# Antibody Fv variants against a YlbF family regulator

Target, a bacterial YlbF family regulator: MSDSEMKEAIKEFADKIMASDTYKEYLYQREKIKKQPELYDKVNEFRQRNFELQNETDGEDLFDRMDAFEKEYEKFRENPLVDDFLRAELSFCRLMQEVDLLLAQAIDFEL

Starting antibody Fv: VH: QVQLVQSGAEVKKPGASVKVSCKAFGYTFTDHFIHWVRQAPGQGLEWVGWINGYNGYTNYAQKFQGRVTMTRDTSISTAYMELSRLRSDDTAVYYCARERRPRGGLGIWGQGTMVTVSS VL: DIQMTQSPSSVSASVGDRVTIACRASESILFFLNWYQQRPGKAPQLLIYAANSLQSGVPSRFSGSGSGTDFTLTINSLQPEDFATYYCQQDLSDPSTFGGGTKLEIK

Folding the sequences together gives this model.
């Protein structure tokens, strides 16, 4: 199979993903939240803060700081724009994980 | 039943201001964007801007920037559009419309408010 | 701003005909294209969103196609209630913009 033939096959496959309701919902919600860039930036801030908290060793007040973070995050998600984006993103991530698994199974490649 | 009900027709002189209301029924007002779209007599549709019902954030078309203010009162599920320094070419029907969730498009429209600006 | 060009500006057709209406964006809008129907004296009504998704309650004789810059609304087997003005709209970029409209008239 030539490099050109492989690229064409990948395009056909990508087109089917892009036609899915899951992809369309993700792209719509991503573009919508970007129209309020402070919210989009705050999503990234929460991801970074969560990552940092998960990587900390036991500190004196770590439990209290994790609890405060969870409450702040839950309040942030009360914004429907944020909640819709996070749900759509999760669904798309799961679709791509399923695609990876199905491809691995189809070519008998163990993951 | 989901609907948007707008305030009545207005007749204004050039230089005045108008404030159009849009009251929402049958859904959680803070869950959706409200867009404002106008239509001059015999003409097409023109987007004015949107307001996020949850946080009140707005975005306006550049030609209205500085003259339009969109607000909302969540306690009465009502959006407002105020247009100042009116001129004759602001004569139009002004619609409010609710944006779809989870995907786009303006799925629910108010009945429209005729604003006439005449000298 | 993204400019939306509709063609034709008007079309005359008979009940039972197939009608197509074109909409072209000045730059790619991916699938962020909506179609509306407006009857005289009434507010617009959403027909199609996301280029090809049918709004709830809209008859299946309406369909949308296209992506990128070129889009088409198709009405199969035209009915008397379909005589109206049709608008496309892009909602990728603010300001959101509408096409100039296509008036569909009975013959």

The site was mostly helical and covered two stretches of the target, D21 to P37 and E78 to R87. Binder residues are marked HC (heavy chain) or LC (light chain), with sequential numbering along each chain. At the start, HC E99, R101 and R103 in CDR-H3 formed salt bridges with target K32, D84 and D21, respectively. CDR-H2 met target Q36 and E78 to P80, while the light chain lay along the helix from target K24 to K35.

All structures and binding effects described here were inferred by computation, not observed in experiments. Each variant was compared with the parent sequence, meaning the best design up to that point.

1. HC E99G was predicted to be very harmful. The glutamate in CDR-H3 had formed a salt bridge with target K32. With glycine, the complex could not be modelled reliably, so its contacts were unknown. Loss of the charge pair and a more flexible loop were both plausible causes.

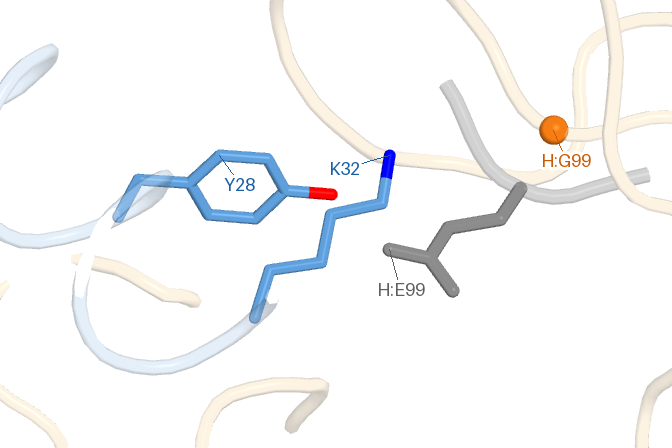
HC E99G near target Y28 and K32, with the old side chain gray, the new one orange and target residues blue. Dashes in these pictures mark polar contacts in a single prediction; some don't hold up in repeat predictions, and the text doesn't count them.

2. HC F33Y + LC N52Y gave a predicted loss. In CDR-H1, HC F33 had rested against target K32 and L81. Tyrosine kept the first contact and hydrogen-bonded to target Q36, but left the leucine. LC position 52, in CDR-L2, only grazed target K24 with either residue. The lost nonpolar contact may have mattered, although the edits were not separated.

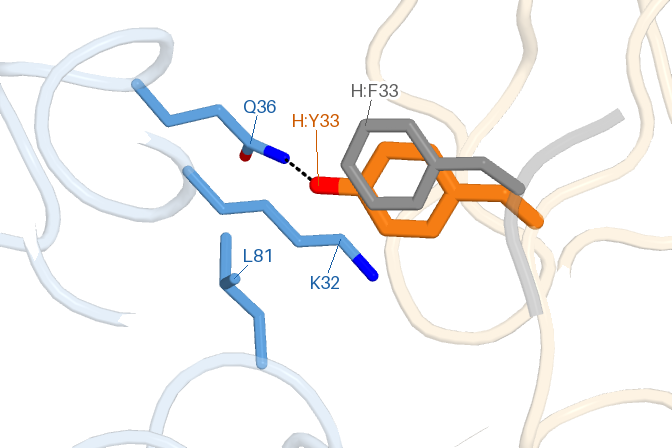
HC F33Y with target K32, Q36 and L81.

3. HC Y54R was predicted to bind more weakly. The CDR-H2 tyrosine had lain against target E78, N79 and P80. Arginine kept those contacts and added a hydrogen bond to the backbone of target E78, so the contacts did not explain the loss. Possibly a flat ring suited this surface better than a flexible, charged chain.

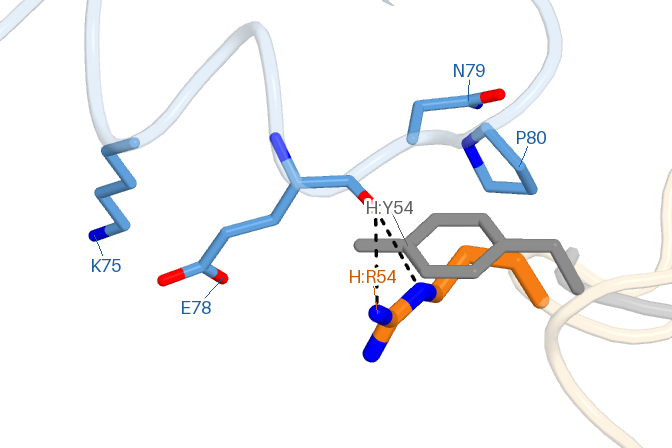
HC Y54R beside target K75, E78, N79 and P80.

4. HC W50N + LC L30K produced a predicted gain and became the parent sequence. HC W50 in CDR-H2 had only brushed target K35 and Q36, and asparagine made no consistent contact. In CDR-L1, lysine settled against target L27, which leucine had hardly reached, though it brought a positive charge near target R30. Either the removal of a bulky ring or the lysine's packing could have helped.

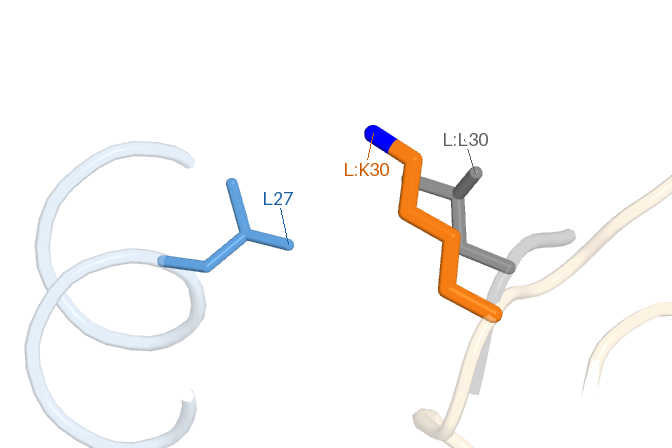
LC L30K next to target L27.

5. LC N52D made no appreciable difference to predicted binding and was not kept. A glancing contact with target K24 became a salt bridge. The attraction may only have repaid the cost of drawing both charged groups away from water.

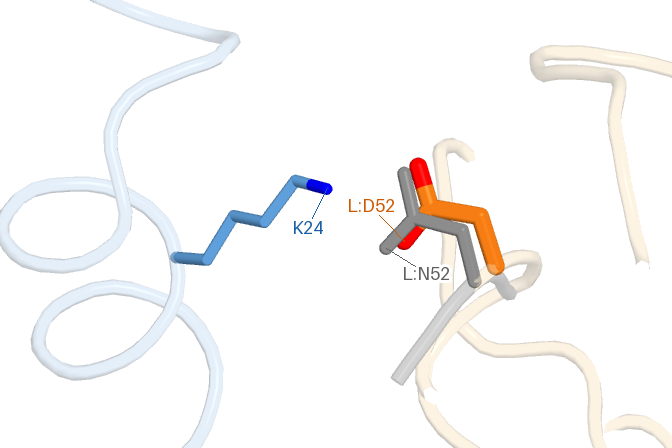
LC N52D with target K24.

6. HC D31S + LC K30L was less likely to bind, by the model. HC position 31 in CDR-H1 stayed at the fringe of target P80. The restored LC leucine contacted target L27 without placing a like charge by target R30. Elsewhere, HC R101 gained a salt bridge with target D83, but the losses included HC F33 against target K32 and the HC N55 hydrogen bond to target Q36. Neither edit could be blamed alone.

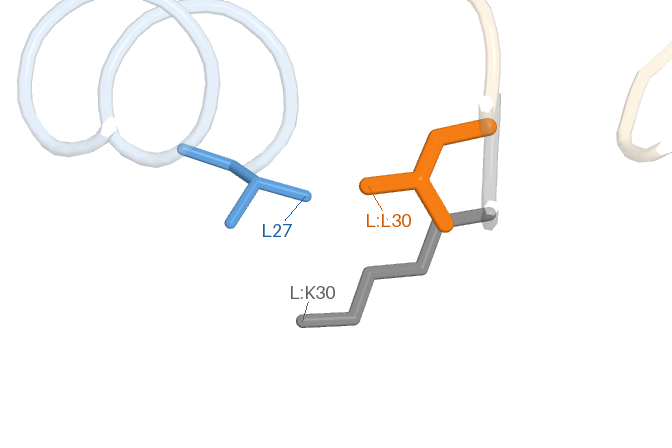
LC K30L beside target L27.

7. LC F31Y was predicted to be harmful. The CDR-L1 phenylalanine had touched both target K24 and L27, whereas tyrosine held only the lysine. HC R103 also lost its packing against target Y28. The added hydroxyl probably shifted the ring off a nonpolar patch that suited phenylalanine.

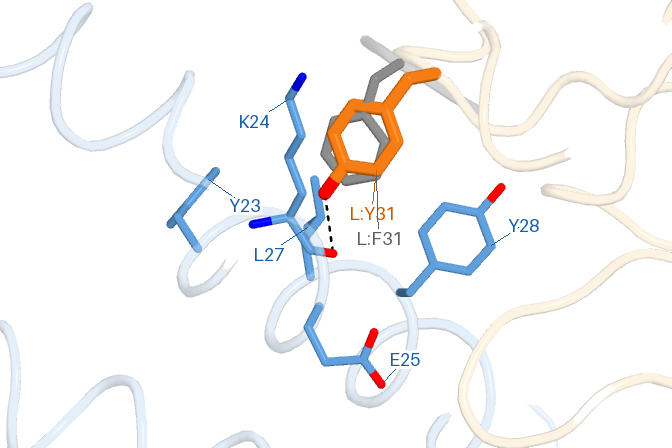
LC F31Y among target Y23, K24, E25, L27 and Y28.

8. HC N55T + HC G104L brought a large predicted loss. In CDR-H2, threonine gave up the hydrogen bond to target Q36 and merely skimmed target N79. In CDR-H3, the glycine's backbone hydrogen bond to target Y28 gave way to leucine packing against target Y28 and K32. The new bulk may have distorted the loop, but either lost bond could also have contributed.

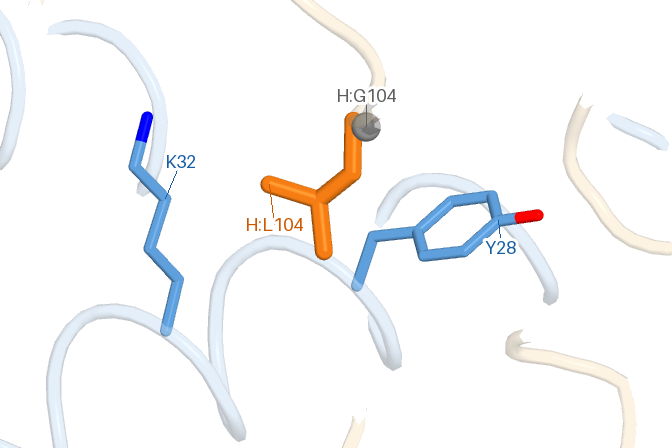
HC G104L with target Y28 and K32.

9. HC N55D was predicted to bind more tightly and was carried forward. Aspartate preserved the hydrogen bond to target Q36, and nearby HC N52 now bonded to that glutamine too. A carboxylate is a strong hydrogen-bond acceptor and about the size of the amide it replaced, so it may have organized this polar cluster without crowding it.

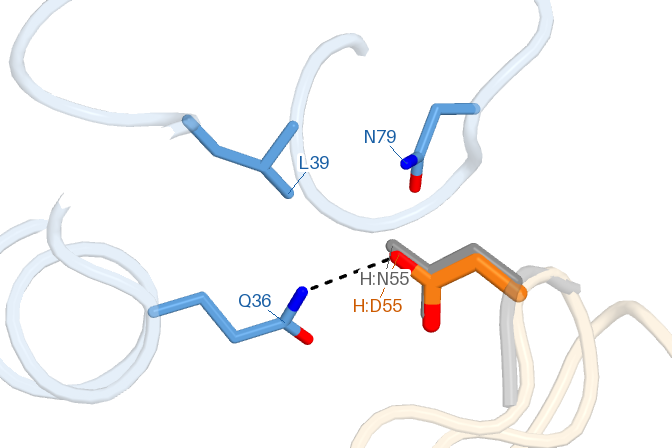
HC N55D near target Q36, L39 and N79.

10. HC Y54R + HC R101M was inferior to the parent sequence by the score. Of the tyrosine's contacts with target E78, N79 and P80, arginine retained only P80. Methionine in CDR-H3 traded the salt bridge with target D84 for marginal contacts with target Q29, K32 and D84. Since HC Y54R alone had been unfavorable in variant 3, the cost of losing that bridge remained uncertain.

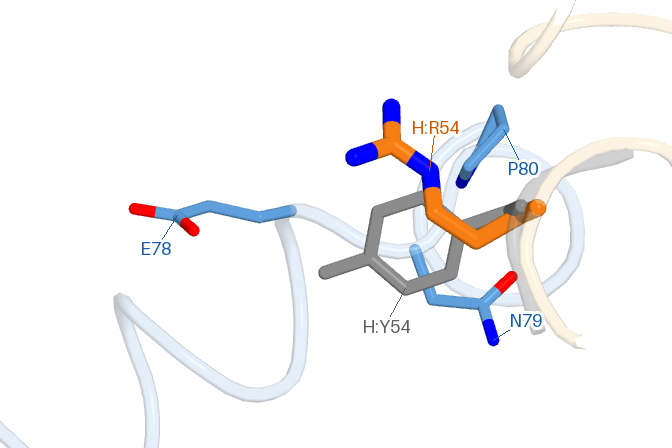
HC Y54R with target E78, N79 and P80.

11. HC P102S was predicted to be helpful and joined the parent sequence. Proline had leaned against target E25, and serine hydrogen-bonded to it. Neighbors in CDR-H3 also engaged: the backbones of HC R100 and R101 bonded to target Y28 and Q29, respectively, and HC R103 packed against target K24. Besides supplying a donor, the edit may have freed the loop to fit the helix.

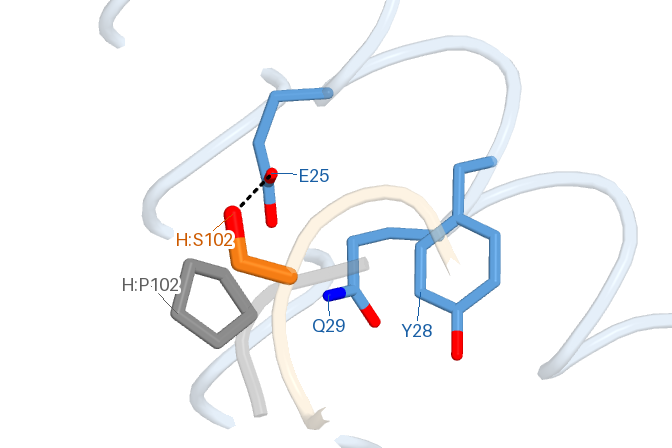
HC P102S beside target E25, Y28 and Q29.

12. With HC T30W + HC E99F, predicted binding weakened. HC position 30 in CDR-H1 scarcely reached target P80, even as tryptophan. Phenylalanine lay against target K32 but could replace neither the glutamate's salt bridge to it nor its hydrogen bond to target Y28. LC D91 picked up contacts with that tyrosine as HC R100 lost its bond there. Together with variant 1, this suggested a need for the carboxylate.

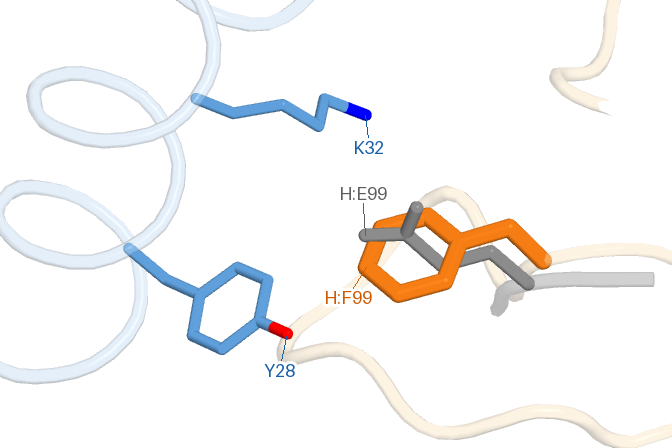
HC E99F with target Y28 and K32.

13. LC D94Q was predicted to be harmless but offered no gain, and was left out. Glutamine in CDR-L3 still packed against target K35, without the aspartate's salt bridge. That charge pair therefore appeared dispensable.

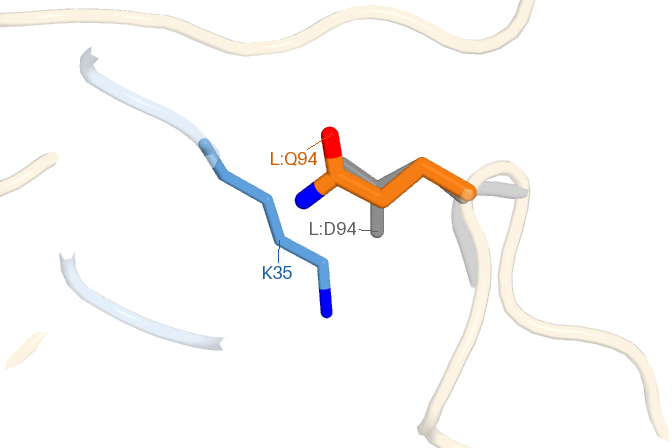
LC D94Q next to target K35.

14. LC K30P + LC A50W left predicted binding about level and was not adopted. Proline lost the contact with target L27 and removed the like charge near target R30. In CDR-L2, tryptophan exchanged a backbone hydrogen bond to target K24 for packing across target D21, K24, E25 and Y28. CDR-H3 contacts also shifted, with HC S102 bonding to target Q29 instead of E25. Gains and losses may have cancelled.

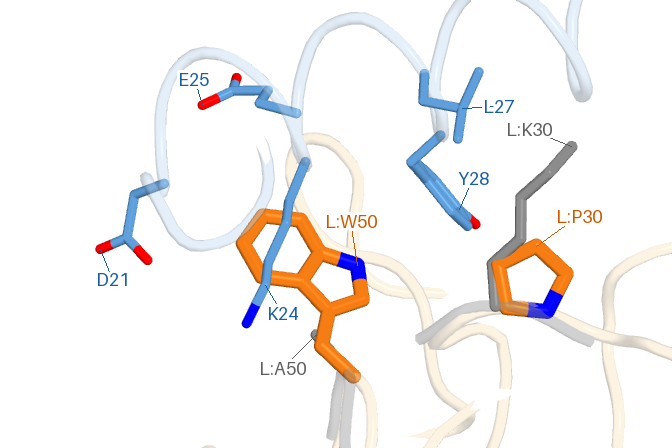
LC A50W + LC K30P with target D21, K24, E25, L27 and Y28.

15. HC R100G + LC A50T was about as likely to bind as the parent sequence, by the model, and was set aside. The backbone hydrogen bonds from HC R100 to target Y28 and from LC A50 to target K24 faded to slight contacts. HC R103 lost its polar contacts with target E25, while HC S102 gained a backbone bond to target Q29. The contacts did not explain why so little changed overall.

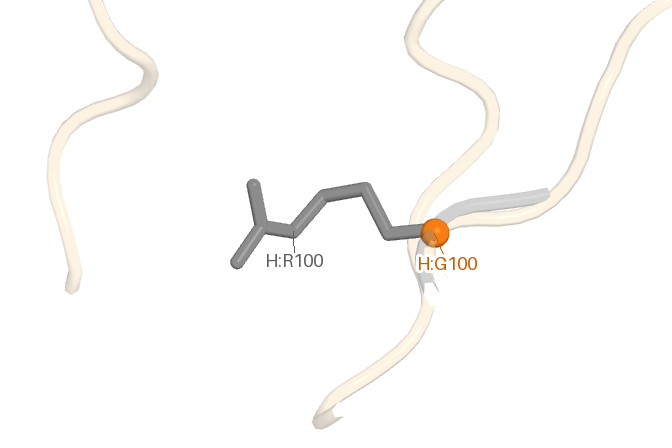
HC R100G, with no target residue near enough to be drawn.

16. HC R100K + HC R103K was predicted to be neutral, so the parent sequence stood. HC K100 kept the backbone bond to target Y28. HC K103 kept the salt bridge with target D21 and the packing against target K24 and E25, but lost the salt bridge with the latter. Lysine apparently preserved enough of arginine's charge and reach.

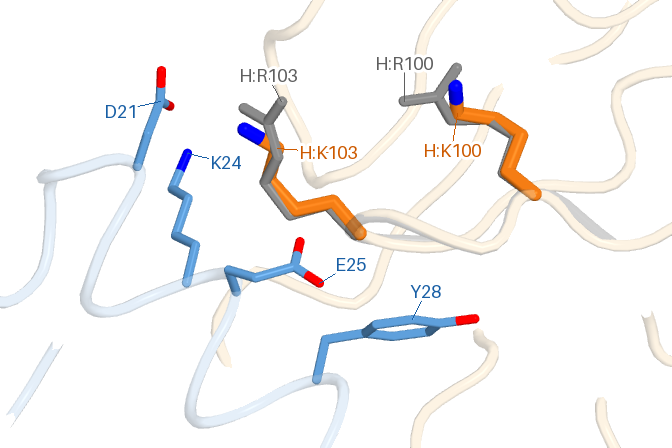
HC R103K + HC R100K with target D21, K24, E25 and Y28.

The best design was variant 11, which carried HC W50N + HC N55D + HC P102S + LC L30K. It was predicted to bind far more tightly than the starting Fv, and its interface was modelled with confidence.

Final sequence: VH: QVQLVQSGAEVKKPGASVKVSCKAFGYTFTDHFIHWVRQAPGQGLEWVGNINGYDGYTNYAQKFQGRVTMTRDTSISTAYMELSRLRSDDTAVYYCARERRSRGGLGIWGQGTMVTVSS VL: DIQMTQSPSSVSASVGDRVTIACRASESIKFFLNWYQQRPGKAPQLLIYAANSLQSGVPSRFSGSGSGTDFTLTINSLQPEDFATYYCQQDLSDPSTFGGGTKLEIK

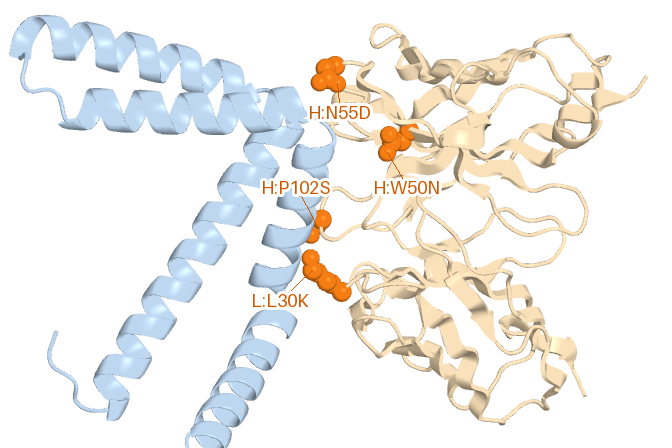
The whole final complex, with the target pale blue, the binder pale orange and side chains that differ from the start as orange spheres.

The predictions favored a polar CDR-H3 fitted to the target helix, with glutamate at HC 99 for target K32 and Y28, and serine over proline at HC 102 for target E25. Arginine or lysine at HC 103 served for target D21. HC R101 paired with target D84, though its worth was never isolated. In CDR-H2, the preference was for aspartate at HC 55, facing target Q36, and tyrosine at HC 54, against target E78 to P80. Phenylalanine was favored at LC 31 beside target L27 and, less certainly, at HC 33 beside target L81. HC N50 and LC K30 were supported as a pair.

The predictions argued against removing the acid at HC 99, placing arginine at HC 54, adding hydroxyls to those phenylalanines, or combining a bulky HC 104 with threonine at HC 55. Light-chain salt bridges to target K24 and K35 made little difference, so an extra charge pair was not in itself a sign of a better design.